# A nanobody and a DUF3515 protein, edit by edit

The target is a DUF3515 domain-containing protein from Streptosporangiales.

Target sequence: MQVPVPSPDAATQRLCQGLRLPEKVHGQKRRDTSPDSPLTAAWGSPAIALRCGVPRPAVLRPTSELVTINGIDWFGQPADRPVTFTAVGRQAYVEVTVPPKYNPAGDVLIELGPSIKATIPAKPEGQI

Starting nanobody, numbered sequentially rather than by an antibody scheme: EVQLLESGGGEVQPGGSLRLSCAASGFTFELGFESWYRQAPGKQREWVSTIYNSGLIEYAESVKGRFTISRDNAKNTLYLQMSSLRAEDTAVYYCAKKYLVRSGGKSRIEPYWGQGTLVTVKP

The predicted pose of the binder on its target:
């Protein structure tokens, strides 16, 4: 599965490398990514894709509405194909891309939240 | 005690409209989104629509443009407005919520379903 590798700073890369991701998401087995990187992950076919350490989404504003699922704030871009959600308000941005096969995206995000919460510290309250 | 109760189903002609409701009680916490599913006789349950706590909405392609999901937070009620109904929309419709279950010091996320409401689109 080709997944573009983010180029974060060293501190963000260290946080992302500590991310322990499930072997299955939405019943789909983890699969290899190309390039091979600890910053990327994929599950199933078509692939659910994760990229840790992406830049802050360009369209994210301080007033953007966020989807909160089990304590993780997600910025959704539902016009993207496949649909993209980025975990925000934490010391690294984690992007998740969900093909229509796995709708609703919330079923995927809920399974990935615990790993993010455990590994990537929150920013001070009010910062995204 | 957690309860989900769907209502508003019935028989309708092709091209007709129905509004489904899902009243929730006993929930203290929600995990940020609520969904409608449907199951036609002899088929697997399929996802229809989801609304998130931000107001962000997703629809299955088969219903996009014809169905509208909404929520009244004051009444703790989820709605599905169905328009331009077709024979293939005939199904039992279910609302679903996810709930955090704590047992023995462990937590897991469980789906909760209502009993369903039957929608029949006559030929």
């Amino acid at each position: 599965m080709q997944v573009p590798v983010p180029s974060p700073d060293a501190a963000t890369q260290r946080l992302c490398q500590g991310l322990r991701l499930p072997e299955k998401v939405h019943g789909q087995k983890r699969r290899d990514t190309s390039p091979d990187s600890p910053l990327t992950a994929a599950w199933g076919s078509p692939a659910i894709a994760l990229r840790c350490g992406v830049p802050r989404p360009a369209v994210l504003r301080p007033t953007s509405e966020l989807v909160t699922i089990n304590g993780i704030d997600w910025f959704g871009q539902p016009a993207d194909r496949p649909v993209t959600f980025t975990a925000v308000g934490r010391q690294a941005y984690v992007e998740v891309t969900v093909p229509p096969k796995y709708n609703p995206a919330g079923d995927v995000l809920i399974e990935l939240g615990p790993s993010i919460k455990a590994t990537i510290p929150a920013k001070p309250e009010g910062q995204i | 005690e957690v309860q989900l109760l769907e209502s508003g189903g019935g028989e309708v002609q092709p091209g007709g409209s129905l509004r489904l409701s899902c009243a929730a009680s006993g929930f203290t916490f929600e995990l940020g989104f609520e969904s409608w599913y449907r199951q036609a006789p002899g088929k697997q349950r399929e996802w229809v629509s989801t609304i998130y706590n931000s107001g962000l909405i997703e629809y299955a392609e088969s219903v996009k443009g014809r169905f509208t999901i909404s929520r009244d937070n004051a009444k703790n009620t989820l709605y599905l407005q169905m328009s331009s109904l077709r024979a293939e929309d005939t199904a039992v419709y279910y609302c679903a919520k996810k709930y955090l279950v704590r047992s023995g010091g462990k937590s897991r996320i469980e789906p909760y379903w209502g009993q369903g409401t039957l929608v029949t689109v006559k030929p």

Every structure and every effect on binding here is a computed estimate, and none has been measured.

## 1. Glu58Gln

In the binder's CDR2 loop, Glu58 hydrogen-bonds to the backbone of target Ala105. Is the Glu58Gln mutant a weaker or stronger partner?

Much stronger, the prediction says. Gln58 keeps the backbone bond and adds a hydrogen bond to target Asn103. Glutamine has the same reach as glutamate, but its neutral amide both donates and accepts hydrogen bonds, which probably suits this target loop. This mutant becomes the template, the design that later edits build on.

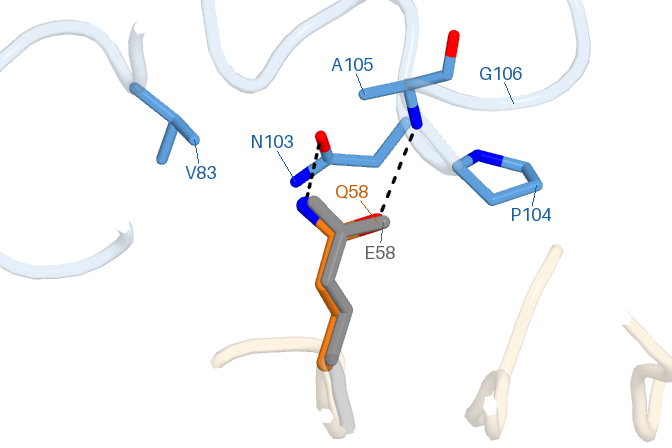
Glu58Gln beside target Asn103, Pro104 and Ala105, with the old side chain in gray, the new one in orange and target residues in blue. Only one of the repeated predictions is pictured each time, with dashes for its possible hydrogen bonds; the text counts only contacts that most of the models share.

## 2. Glu30Phe/Leu56Gly

Binder Glu30, in CDR1, has no consistent contact, while Leu56 in CDR2 rests against target Pro78 and Phe85. Should we expect Glu30Phe/Leu56Gly to bind better or worse than the template?

Far worse, with no reliable bound arrangement predicted. Glycine leaves nothing to cover those two nonpolar rings, a plausible cause, although Phe30 could share the blame.

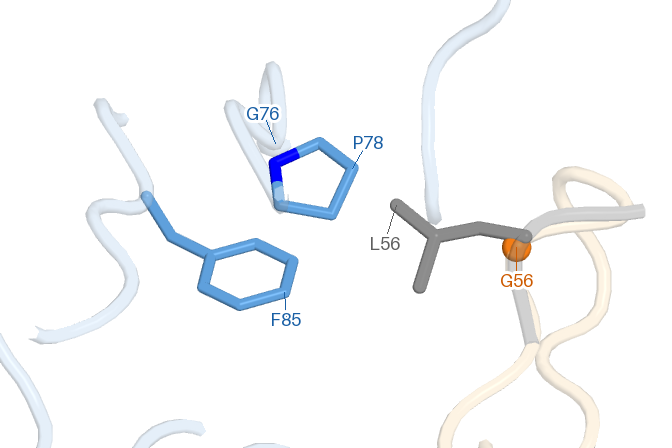
Leu56Gly overlaid on the template's pose, near target Gly76, Pro78 and Phe85.

## 3. Asn53Asp/Ile109Met

The binder's Asn53 (CDR2) hydrogen-bonds to the backbone of target Thr68, and its Ile109 (CDR3) grazes target Asn70 and Ile110. Does Asn53Asp/Ile109Met gain or lose affinity?

Neither: predicted affinity is about the same, and the template stays. Asp53 loses the bond and only brushes target Val67. Meanwhile, Met109 settles against target Ile110, and binder Tyr52 picks up target Phe85. The extra packing may offset the missing bond.

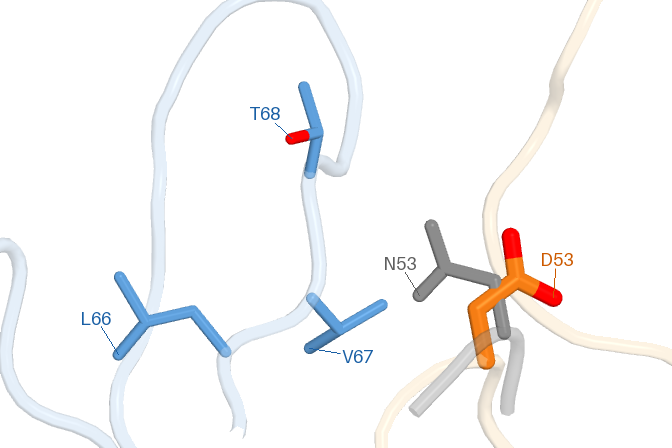
Asn53Asp alongside target Leu66, Val67 and Thr68.

## 4. Tyr52Leu/Ile109Gln

Binder Tyr52, in CDR2, lies against target Val67, Ile69 and Gly106 and hydrogen-bonds to the target backbone at Ala105 and Gly106. Binder Ile109 makes only glancing contacts. Is Tyr52Leu/Ile109Gln predicted to strengthen or weaken binding?

It is predicted to weaken it greatly, and no convincing complex emerges. Leucine has neither tyrosine's ring nor its hydroxyl, making it the likelier culprit, though the two edits are not tested apart.

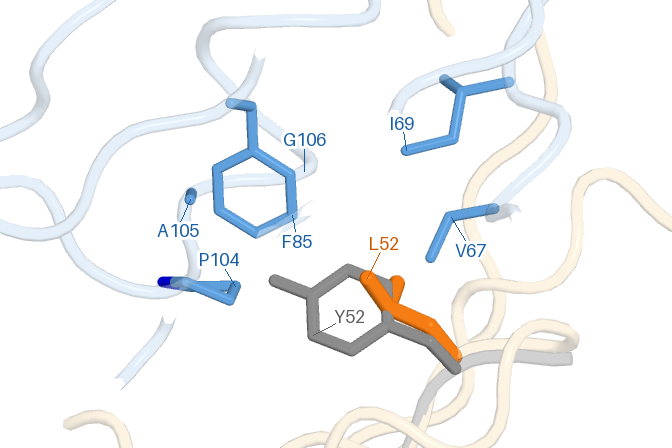
Tyr52Leu laid onto the template's pose, among target Val67, Ile69, Ala105 and Gly106.

## 5. Asn53Leu

Asn53Leu replaces the binder amide that bonds to the backbone of target Thr68. Does that make a weaker or stronger partner?

Weaker, according to the model. Leu53 finds no lasting contact with the target. Aspartate also gave up this bond without an overall cost, but that mutant gained packing elsewhere, and here nothing seems to compensate.

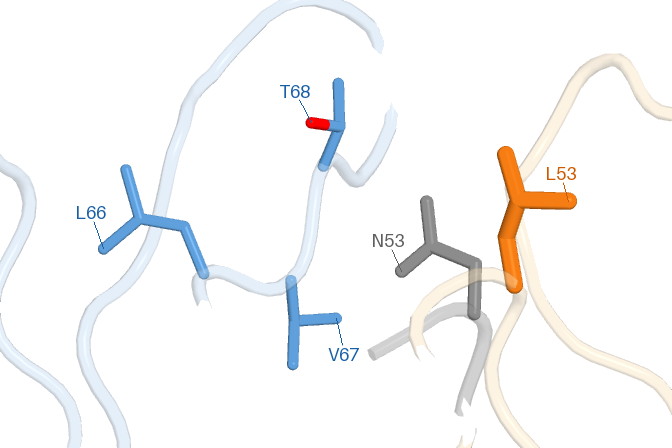
Asn53Leu next to target Leu66, Val67 and Thr68.

## 6. Thr50Met

Thr50, in the binder's CDR2, sits against target Pro104. Would Thr50Met bind better or worse than the template?

Predicted binding drops sharply, and the model cannot place the nanobody with any certainty. Methionine is considerably longer than threonine, so the space beside the proline may simply be too small for it.

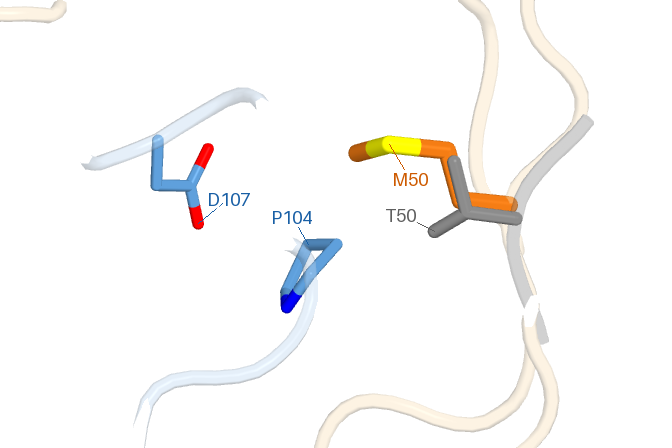
Thr50Met with target Pro104 and Asp107.

## 7. Ser54Asn

Binder Ser54, also in CDR2, touches target Glu65 and Val67. Is affinity gained or lost with Ser54Asn?

The mutant loses predicted affinity. Yet Asn54 keeps both neighbors, adds target Leu66 and hydrogen-bonds to the backbone of target Glu65. These contacts do not explain the loss, a reminder that touching more of the target is no guarantee of a better design.

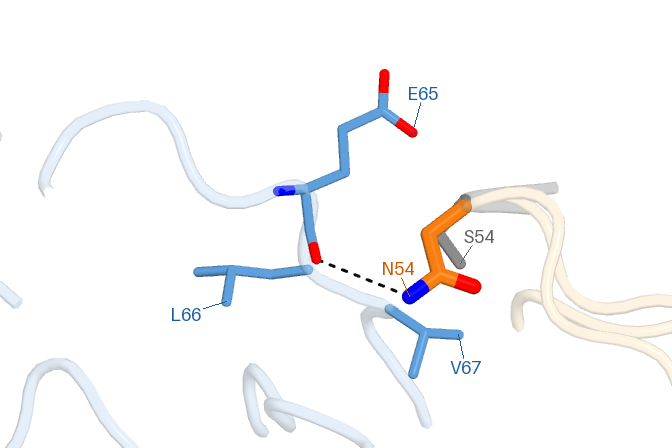
Ser54Asn beside target Glu65, Leu66 and Val67.

## 8. Lys98Asp

Lys98, in the binder's CDR3, forms a salt bridge with target Asp107 and leans on target Ile110. Should Lys98Asp strengthen or weaken binding?

It is expected to weaken it severely, with no dependable pose to inspect. The edit puts a short, negative side chain where a long, positive one met an aspartate, probably turning attraction into repulsion.

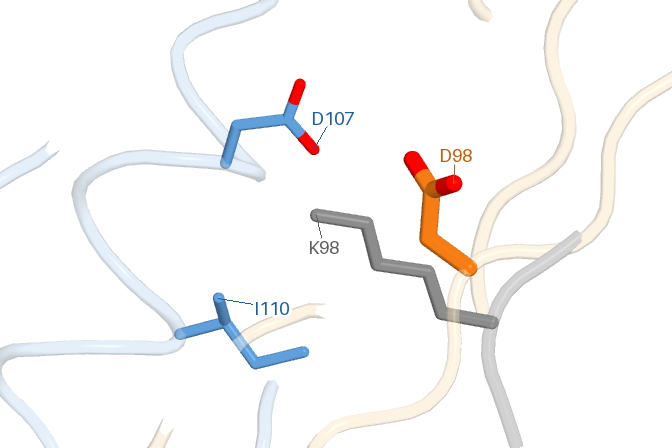
Lys98Asp superimposed on the template's pose, with target Asp107 and Ile110.

## 9. Tyr52Gly

Binder Tyr52 spans two stretches of the target, touching Val67 and Ile69 on one and bonding to Ala105 and Gly106 on the other. Is Tyr52Gly a weaker or stronger partner?

Far weaker in the prediction, which offers no trustworthy complex. Glycine removes the whole side chain, and with no second edit involved, the result suggests that the tyrosine is an anchor.

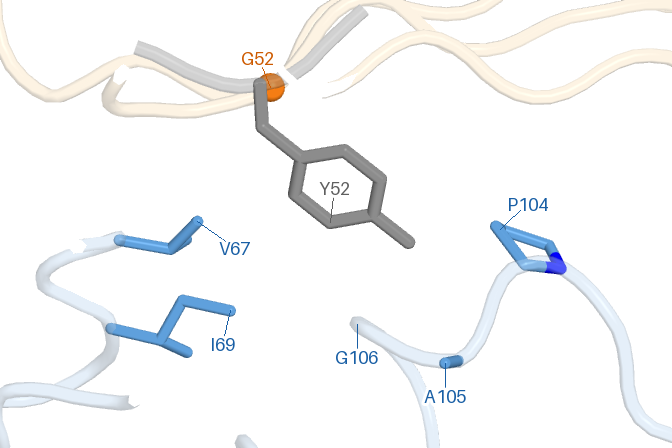
Tyr52Gly overlaid on the template's pose, near target Val67, Ile69, Ala105 and Gly106.

## 10. Tyr52Phe/Leu56Tyr

Tyr52Phe/Leu56Tyr removes the binder hydroxyl that bonds to the target backbone and enlarges the side chain facing target Pro78 and Phe85. Would this mutant bind better or worse than the template?

Much worse, as modelled. The nanobody shifts position, and neither Phe52 nor Tyr56 stays in contact with the target. The lost hydroxyl, crowding at position 56, or both could be responsible.

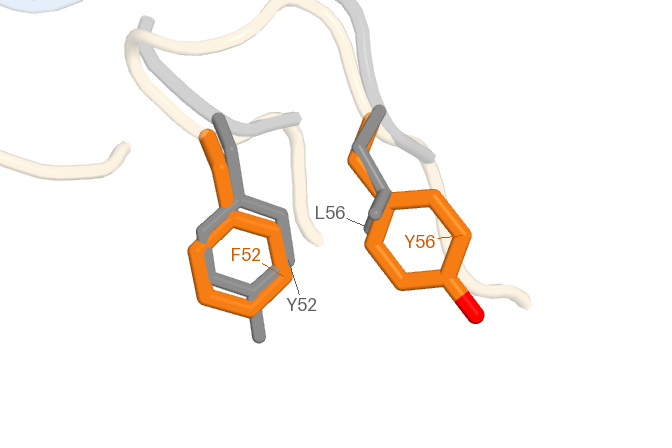
Tyr52Phe/Leu56Tyr with the template laid onto the mutant's pose, and no target residue close enough to draw.

## 11. Tyr52Thr

Tyr52Thr puts a smaller hydroxyl-bearing residue where the binder's tyrosine reaches target Ala105 and Gly106. Does it gain or lose affinity?

It loses a great deal of computed affinity, and its placement on the target is uncertain. Threonine presumably holds its hydroxyl too close to its own backbone to make the same bonds, and it has no ring for packing.

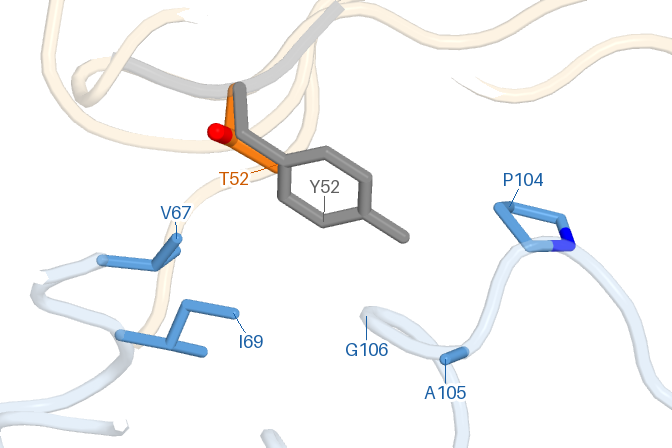
Tyr52Thr laid onto the template's pose, with target Val67, Ile69, Ala105 and Gly106.

## 12. Gly55Asn/Ser103Arg

Neither Gly55 in the binder's CDR2 nor Ser103 in its CDR3 touches the target consistently. Does Gly55Asn/Ser103Arg make a weaker or stronger partner?

Stronger, the model suggests, and both edits join the template. Asn55 hydrogen-bonds to target Glu65, which also gains a bond from binder Ser54 and packing from binder Asn53. Binder Leu100 now meets target Ile110, while binder Tyr52 loses touch with target Ile69. Arg103 has no steady partner, so the polar network around Glu65 is the likelier explanation, though neither edit is tested alone.

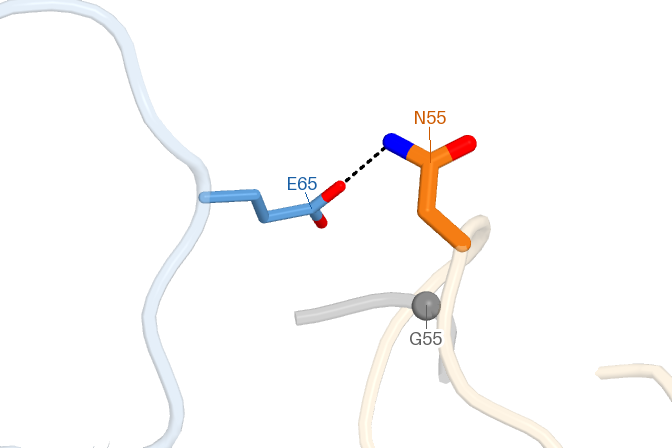
Gly55Asn and target Glu65, with the previous binder laid onto the new pose.

## 13. Gln58Asn

Binder Gln58 hydrogen-bonds to target Asn103 and the backbone of target Ala105. Should Gln58Asn bind better or worse than the new template?

Predicted binding falls steeply. Asn58 makes neither bond and merely skims target Val83, and a backbone bond between binder Gly32 and target Thr68 disappears too. Asparagine carries the same amide on a chain one carbon shorter, so reach appears to matter as well as chemistry.

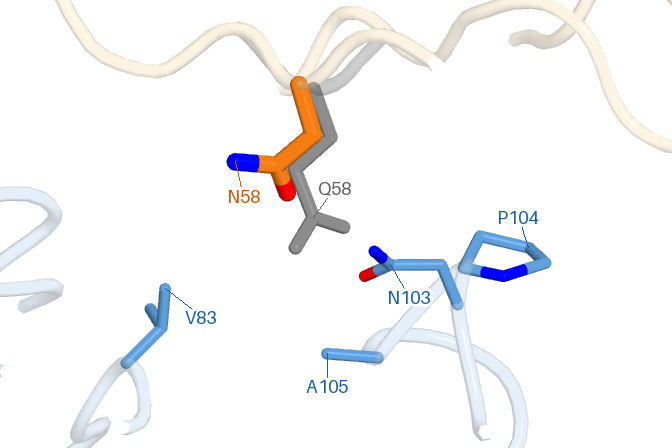
Gln58Asn near target Val83, Asn103 and Ala105.

## 14. Phe33Arg/Arg102Ile

The binder's Phe33 (CDR1) nestles against target Ile69, Gly106 and Ile110, while its Arg102 (CDR3) just reaches target Pro114. Is affinity gained or lost with Phe33Arg/Arg102Ile?

Predicted affinity suffers a large loss, and no well-defined complex results. Putting a charged arginine against two isoleucines is probably costly, although a contribution from Ile102 cannot be excluded.

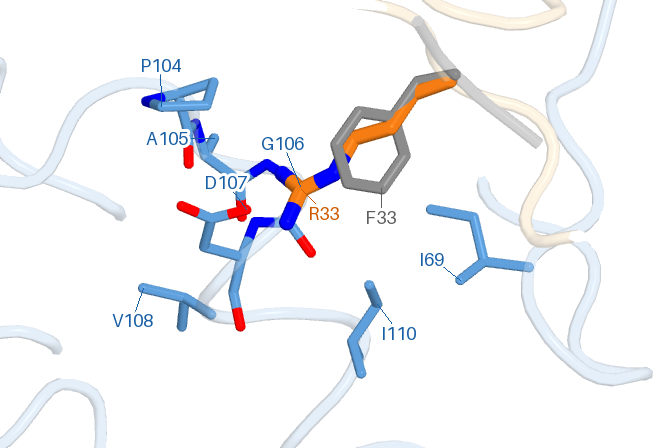
Phe33Arg superimposed on the template's pose, among target Ile69, Gly106, Asp107 and Ile110.

## 15. Gly32Val

Gly32, in the binder's CDR1, shares a backbone-to-backbone hydrogen bond with target Thr68. Is Gly32Val predicted to strengthen or weaken binding?

It is predicted to strengthen it, and the edit is kept. Val32 rests on target Ile69 in place of that bond, while binder Leu56 gains target Val67 and binder Ile109 gains target Asn70. There are trade-offs: binder Ser54 loses its bond to target Glu65, binder Leu100 leaves target Ile110 and Pro114, and binder Lys64 nears the like-charged target Arg81. The new packing plausibly outweighs them.

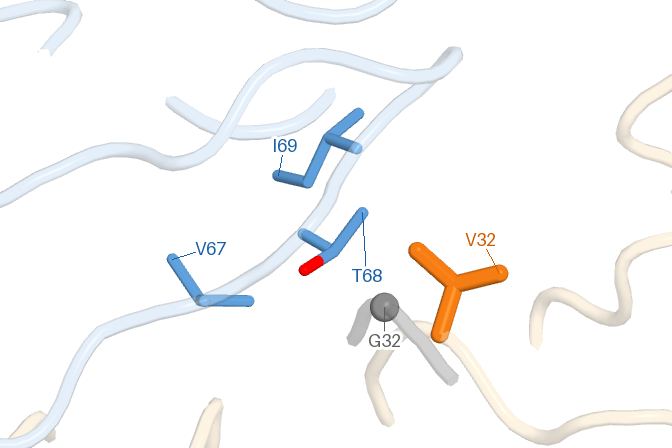
Gly32Val beside target Val67, Thr68 and Ile69.

## What this target wants from a binder

The best design of the series is Gly32Val/Gly55Asn/Glu58Gln/Ser103Arg. It is predicted to bind far better than the starting nanobody, with a confidently modelled interface.

Its sequence: EVQLLESGGGEVQPGGSLRLSCAASGFTFELVFESWYRQAPGKQREWVSTIYNSNLIQYAESVKGRFTISRDNAKNTLYLQMSSLRAEDTAVYYCAKKYLVRRGGKSRIEPYWGQGTLVTVKP

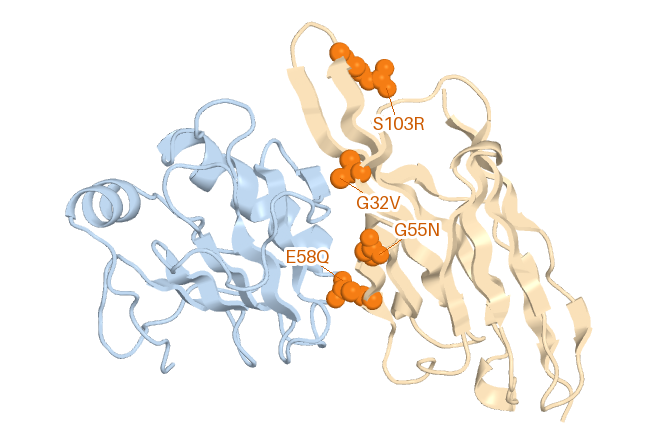
The whole final complex, with the target in pale blue, the binder in pale orange and side chains that differ from the start as orange spheres.

The predictions favor nonpolar cover for target Val67, Ile69, Pro78, Phe85 and Ile110, supplied by binder Val32, Phe33, Tyr52, Leu56 and Ile109. Tyrosine at 52 looks especially important, since it combines packing with bonds to the target backbone, and every mutant lacking it fares far worse.

Along target residues 103 to 107, they favor side chains of the proper length and charge. On the binder, that means glutamine at 58 to reach target Asn103 and Ala105, a compact threonine at 50 sharing target Pro104 with framework Trp47, and a positive lysine at 98 opposite target Asp107. Around target residues 65 to 68, hydrogen-bonding asparagines at binder positions 53 and 55 appear useful, although Asn55 is only seen together with binder Arg103.

The predictions argue against lengthening binder position 50, shortening 58, reversing the charge at 98, and using leucine at 53 or asparagine at 54. Less certainly, because the evidence comes from paired edits, they also disfavor arginine at 33 and either glycine or tyrosine at 56.